Client: The target is nicotinamide-nucleotide adenylyltransferase from Thermoproteaceae: MRPLFIGRFQPVHLGHLSAIEWVLKQDGVDRVIVGIGSSNQSFTFKNPFTAGERIDMLTEALDSINVKYSICTIPDTGGLASIWFSYVRNYCPSFDLIYSNDEFTRLALSYWKIPVFNTPLFNKEKLSGTNIRLLMALGKKEWTSLVPEPVREFIERINGVERVRKLAVIEGVVKE

The starting minibinder is: SRREKLEEAKKITLAIIDKIAKAGFKSYKMAKEAEGAGDKELAEILEEIIEELMKADIKYVKILKKIEKLLS

The two are predicted to dock like this:
Amino acid sequence: MRPLFIGRFQPVHLGHLSAIEWVLKQDGVDRVIVGIGSSNQSFTFKNPFTAGERIDMLTEALDSINVKYSICTIPDTGGLASIWFSYVRNYCPSFDLIYSNDEFTRLALSYWKIPVFNTPLFNKEKLSGTNIRLLMALGKKEWTSLVPEPVREFIERINGVERVRKLAVIEGVVKE
Amino acid sequence: SRREKLEEAKKITLAIIDKIAKAGFKSYKMAKEAEGAGDKELAEILEEIIEELMKADIKYVKILKKIEKLLS
């Protein structure tokens, strides 16, 4: 079986890796398909990294833990949530059931009786994309312990913390 | 203390979410096997189980969020 795990990965963090490892441990799973949602969003505080950057970060993180995976990207429907599963079907390889820790995604898919669940939640309040981006915007180095080391290296290499901080200021999330 | 009770309620809720995730996977796998075997009646039962598990998943995640808000 090939479960699809959907997230935004803005950025990928240790909670995501724990969820993916849990999926791979289920009996009869031969690989996980990792779906990057909102793949057409970038350079906002909510979505600072491009789909390509997120693919690179996921590749480095997942290779470092030696798991079997495939990656796909799923763009937003521009507010037409009712067709979003058609996008999933169009952009993703063959998959069995869906795992998503996003409440909106699960609600939308459950209306069409598409099998979708949470993984077990490895969620401390700290292990969320929102918290990690806020720590970056506030100049707090604690975000570095919440992501895989290859991901930290990638983000620093592209000057990603400065990008997030500038976006947070532009959008009024933090002050100058 | 109230905080200790909220932390225990959080642990209970997380354990339930974990069990729903496991049961969802197993029910899905069994439903696919039943479909492949032409056992329509068993497949329909398992699809009902999957639907109820999805409803429970949504409900318990909402409960978890309420608990986390009170702990913040």

Consultant: Every structure and binding outcome here is a computed prediction, not a measurement.

Client: What happens with E to W at position 47, M to Q at 54 and K to R at 62?

Consultant: The design ranks higher and becomes the parent for further edits. W47 gains contact with target P115, and R62 turns a marginal contact with target E103 into a salt bridge. Q54 touches less than methionine but hydrogen-bonds to the target's V116 backbone. No edit earns sole credit.

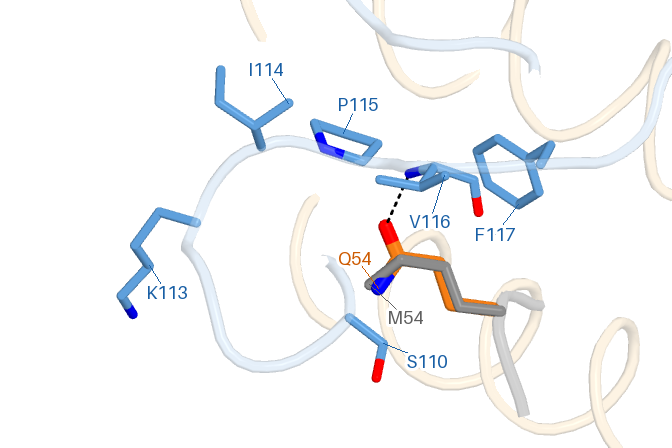
M (gray) to Q (orange) at position 54, with target residues including V116 in blue. These views use one predicted model apiece and draw its polar contacts as dashes; only those that persist from model to model count as bonds in the text.

Client: And I to T at position 20, F to S at 25 and Y to E at 28?

Consultant: Predicted affinity is far lower, with no reliable placement. The old side chains cover target F117, L97 and M1, so losing hydrophobic surface probably hurts.

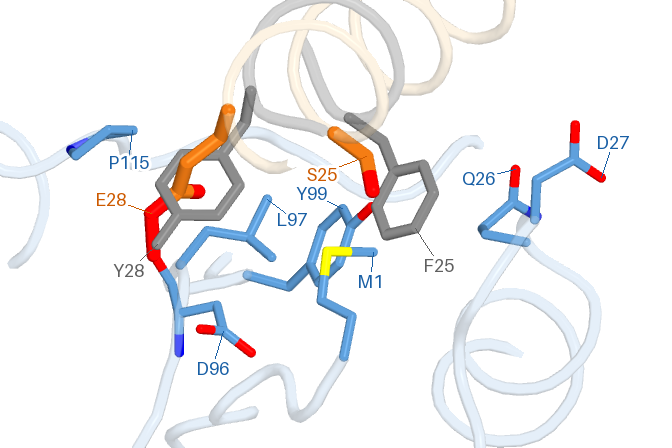
F to S at position 25 and Y to E at 28, with target M1 and L97.

Client: A to F at position 21, L to I at 53 and R to K at 62?

Consultant: This ranks far lower, and its pose is uncertain. Phenylalanine may not fit where alanine meets target W22, though the other edits could contribute.

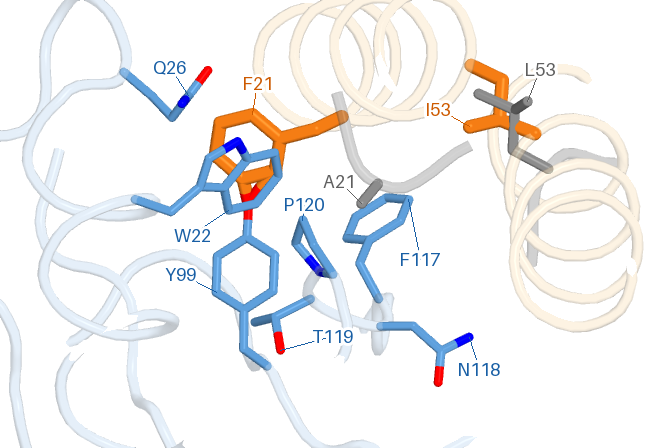
A to F at position 21 and L to I at 53, with target W22 and F117.

Client: D to E at position 18, Y to V at 28 and D to Q at 57?

Consultant: The modelled interface improves, making this the parent. E18 still meets target P120. V28 keeps its hydrophobic contacts but leaves target D96, which pairs with binder K32. Q57 exchanges a salt bridge to target R106 for a hydrogen bond.

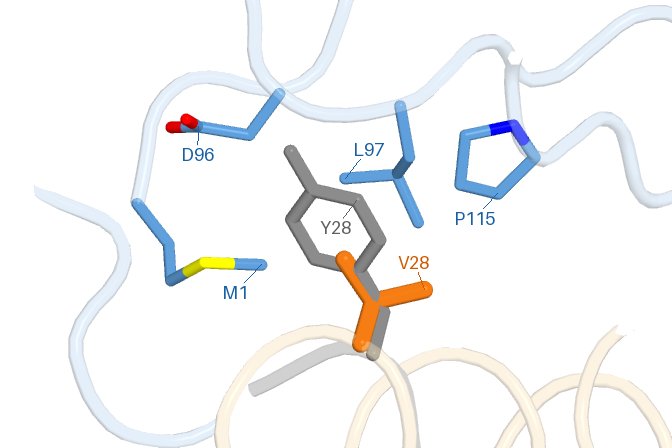
Y to V at position 28, with target M1, D96, L97 and P115.

Client: What about A to L at position 31?

Consultant: It is predicted to be advantageous and is carried forward. Neither residue steadily touches the target, but binder W47 gains target K113 and I114, suggesting an indirect effect.

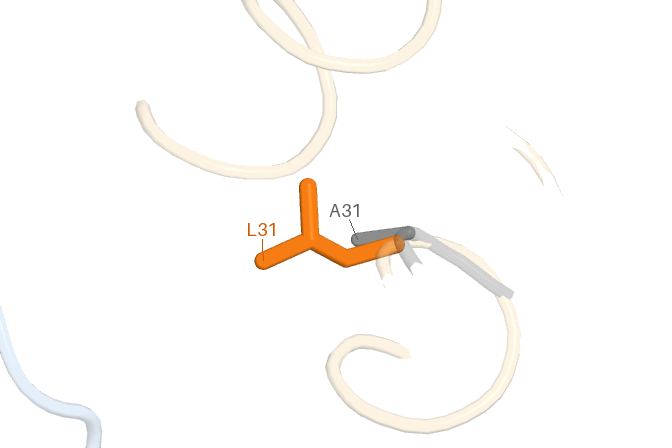
A to L at position 31, with no target residue nearby.

Client: Q to L at position 57?

Consultant: That is predicted to bind far worse. Leucine still rests against target F117 and N118 but cannot hydrogen-bond to R106 or the N118 backbone, so packing alone seems insufficient.

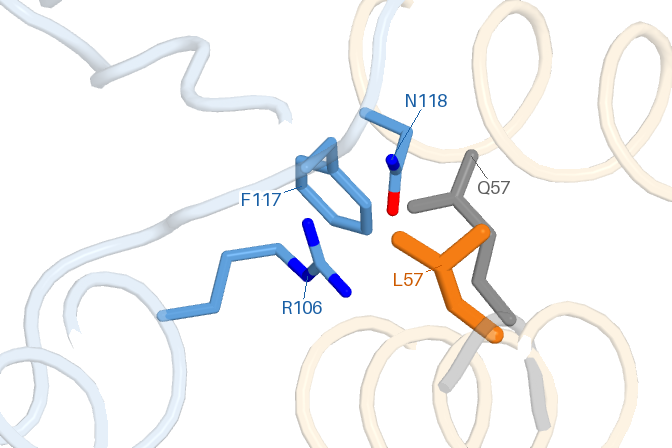
Q to L at position 57, with target R106, F117 and N118.

Client: F to S at position 25, V to A at 28 and K to T at 32?

Consultant: The modelled interface deteriorates sharply. All three positions let go of the target patch around M1, D96 and L97, and the binder shifts, probably because the smaller side chains cannot anchor it.

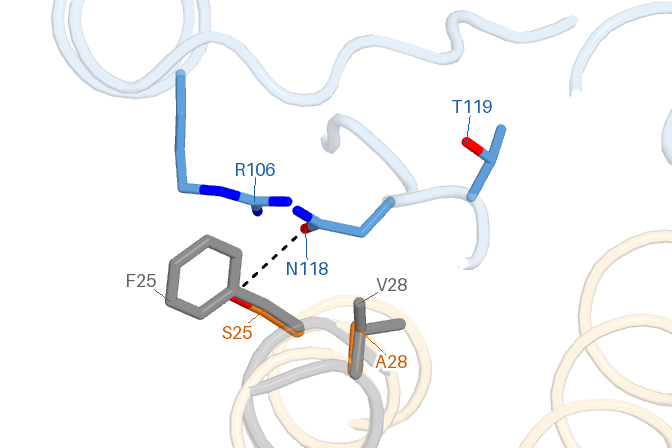
F to S at position 25 and V to A at 28, old binder overlaid on the new pose, with target R106, N118 and T119.

Client: A to Q at position 21, V to L at 28 and K to E at 65?

Consultant: Predicted affinity is much lower. Q21 reaches beyond target W22 to Y99, L28 loses target L97, and the reversed charge at 65 swaps target E103 for K124. The binder moves, and its new contacts apparently fail to compensate.

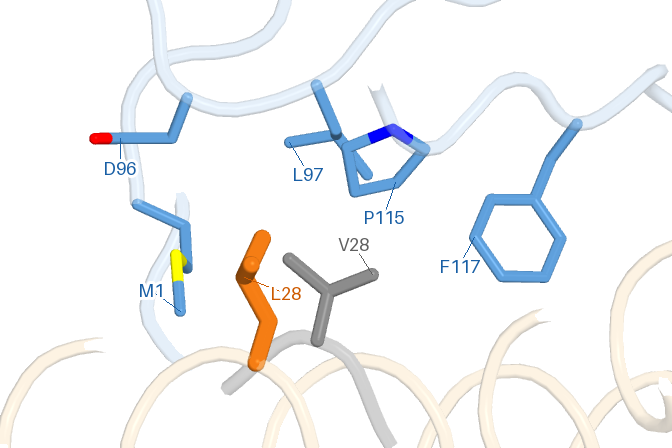
V to L at position 28, with target M1, D96 and P115.

Client: L to F at position 14, F to Y at 25 and Q to W at 54?

Consultant: The design ranks far lower. F14 and Y25 preserve their packing, but W54 loses the hydrogen bonds to target V116 and R106, a plausible cause.

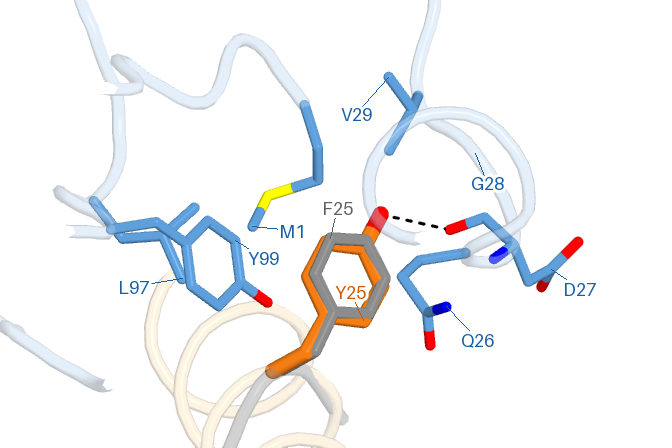
F to Y at position 25, with target D27, V29 and L97.

Client: K to I at position 22, Q to D at 57 and E to N at 68?

Consultant: Together they are predicted to be very damaging. I22 only grazes target W22, where lysine packs, and D57 loses target F117. D57's salt bridge to target R106 and N68's hydrogen bond to target E125 seem insufficient compensation.

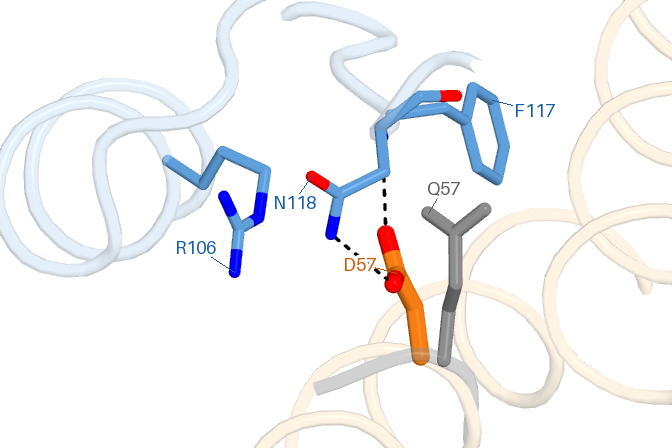
Q to D at position 57, with target R106, F117 and N118.

Client: How does I to Y at position 20 fare?

Consultant: It is predicted to be tolerated, ranking about level, so the parent stays. Contact with target F117 fades, perhaps offset by binder A21 gaining target Y99 and T119.

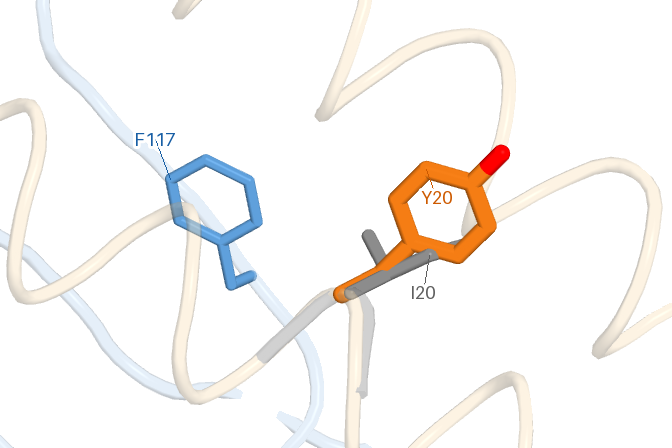
I to Y at position 20, with target F117.

Client: F to L at position 25, W to E at 47 and Q to G at 54?

Consultant: This is predicted to bind much worse. L25 loses target M1 and D27, E47 leaves target K113 through P115, and glycine has no side chain to reach target V116. Any of these could matter.

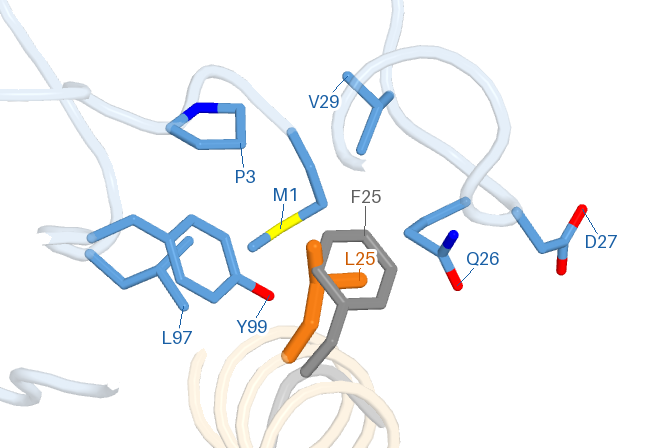
F to L at position 25, with target M1, D27 and L97.

Client: V to I at position 28, L to Y at 53 and E to H at 68?

Consultant: It ranks lower. I28 adds target F117, Y53 keeps it, and H68 removes a like charge near target E125. Binder I50 loses target P115, but the contacts offer no clear explanation.

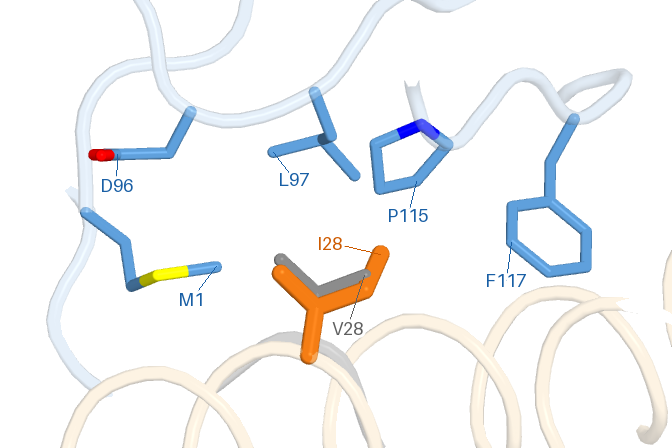
V to I at position 28, with target P115 and F117.

Client: Q to N at position 57?

Consultant: Predicted affinity is lower. The shorter amide still bonds to target N118 but loses R106 and F117, suggesting that reach matters.

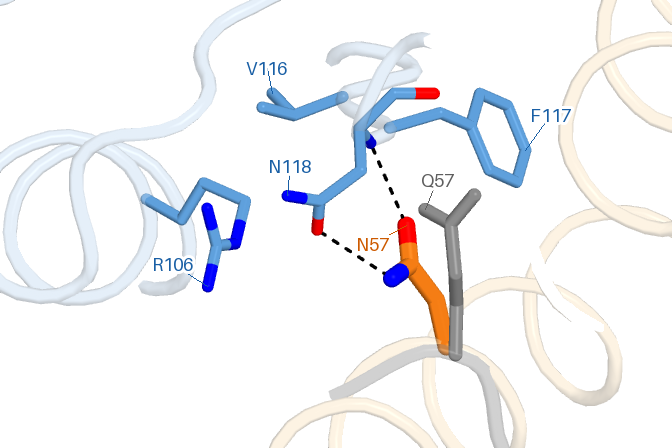
Q to N at position 57, with target R106, F117 and N118.

Client: E to D at position 18, V to R at 28 and Q to D at 57?

Consultant: The modelled interface deteriorates greatly, although D18 keeps target P120 and R28 adds a salt bridge to target D96. Binder positions 20, 50 and 57 all lose target F117, which may outweigh that gain.

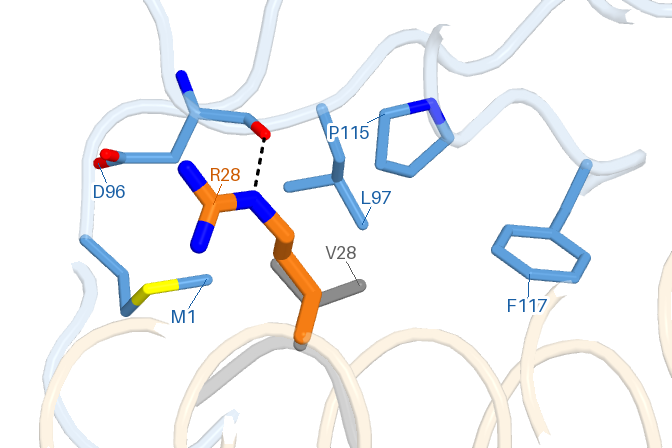
V to R at position 28, with target D96 and L97.

Client: Q to H at position 57?

Consultant: The edit is predicted to be very damaging. Histidine retains target F117 and the N118 backbone bond, but binder positions 54, 57 and 58 lose target R106, pointing to that arginine's importance.

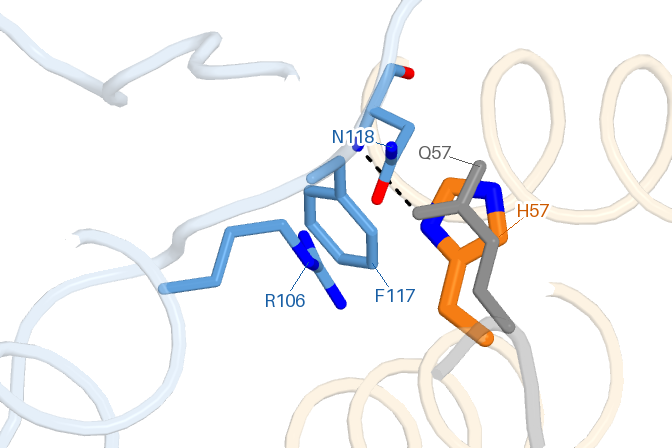
Q to H at position 57, with target R106, F117 and N118.

Client: K to R at position 29, Q to D at 57 and R to K at 62?

Consultant: This ranks far lower. R29 keeps the salt bridge to target D27, so likelier causes are D57 leaving target F117 and K62 losing the bridge to target E103.

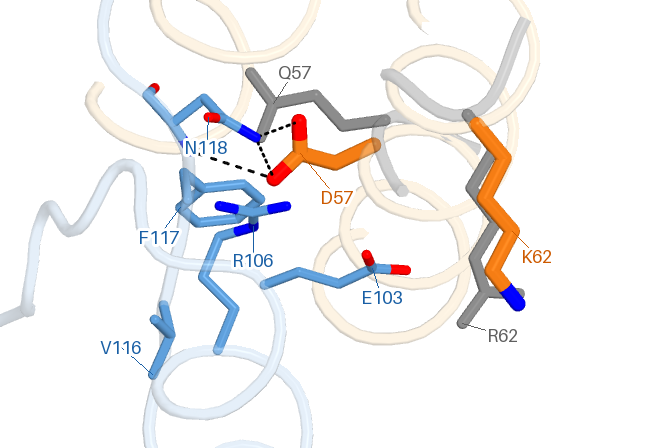
Q to D at position 57 and R to K at 62, with target E103, R106 and F117.

Client: Q to E at position 54, R to S at 62 and E to H at 68?

Consultant: It is predicted to bind far worse. E54 still bonds to target V116 but loses P115 and R106, while S62 loses target E103. H68's new bond to target E125 apparently cannot compensate.

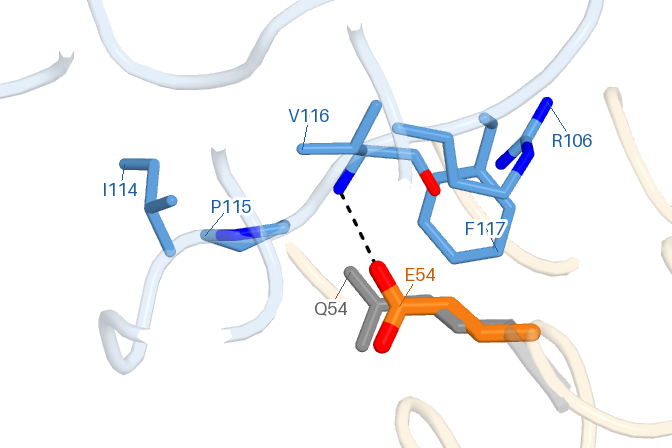
Q to E at position 54, with target R106, P115 and V116.

Client: Which design is best overall?

Consultant: The parent that adds L31 to E18, V28, W47, Q54, Q57 and R62. It ranks far higher than the start, with a confidently predicted interface: SRREKLEEAKKITLAIIEKIAKAGFKSVKMLKEAEGAGDKELAEILWEIIEELQKAQIKYVRILKKIEKLLS

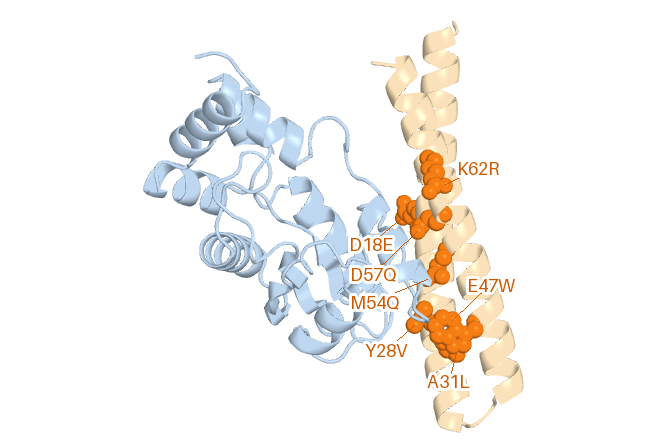
The final complex, target pale blue and binder pale orange, with changed side chains as orange spheres.

Client: What does this target want from a binder?

Consultant: The predictions favor hydrophobic packing bordered by well-placed polar groups. On the first helix, F25 and V28 cover target M1 and L97, and small A21 sits against target W22. On the second, W47, I50 and L53 cover the target's stretch from K113 to F117. Leucine is favored at 31 despite making no steady contact.

The clearest preference is glutamine at 57, the only residue tried that, in the final design's setting, engages target R106, F117 and the N118 backbone together. Evidence from combined edits also favors Q54 for the target's V116 backbone, and positive side chains at 32, 62 and 65 facing target D96 and E103. The predictions argue against replacing Q57 and, less certainly, against shrinking F25, enlarging A21 or trading packing for extra salt bridges.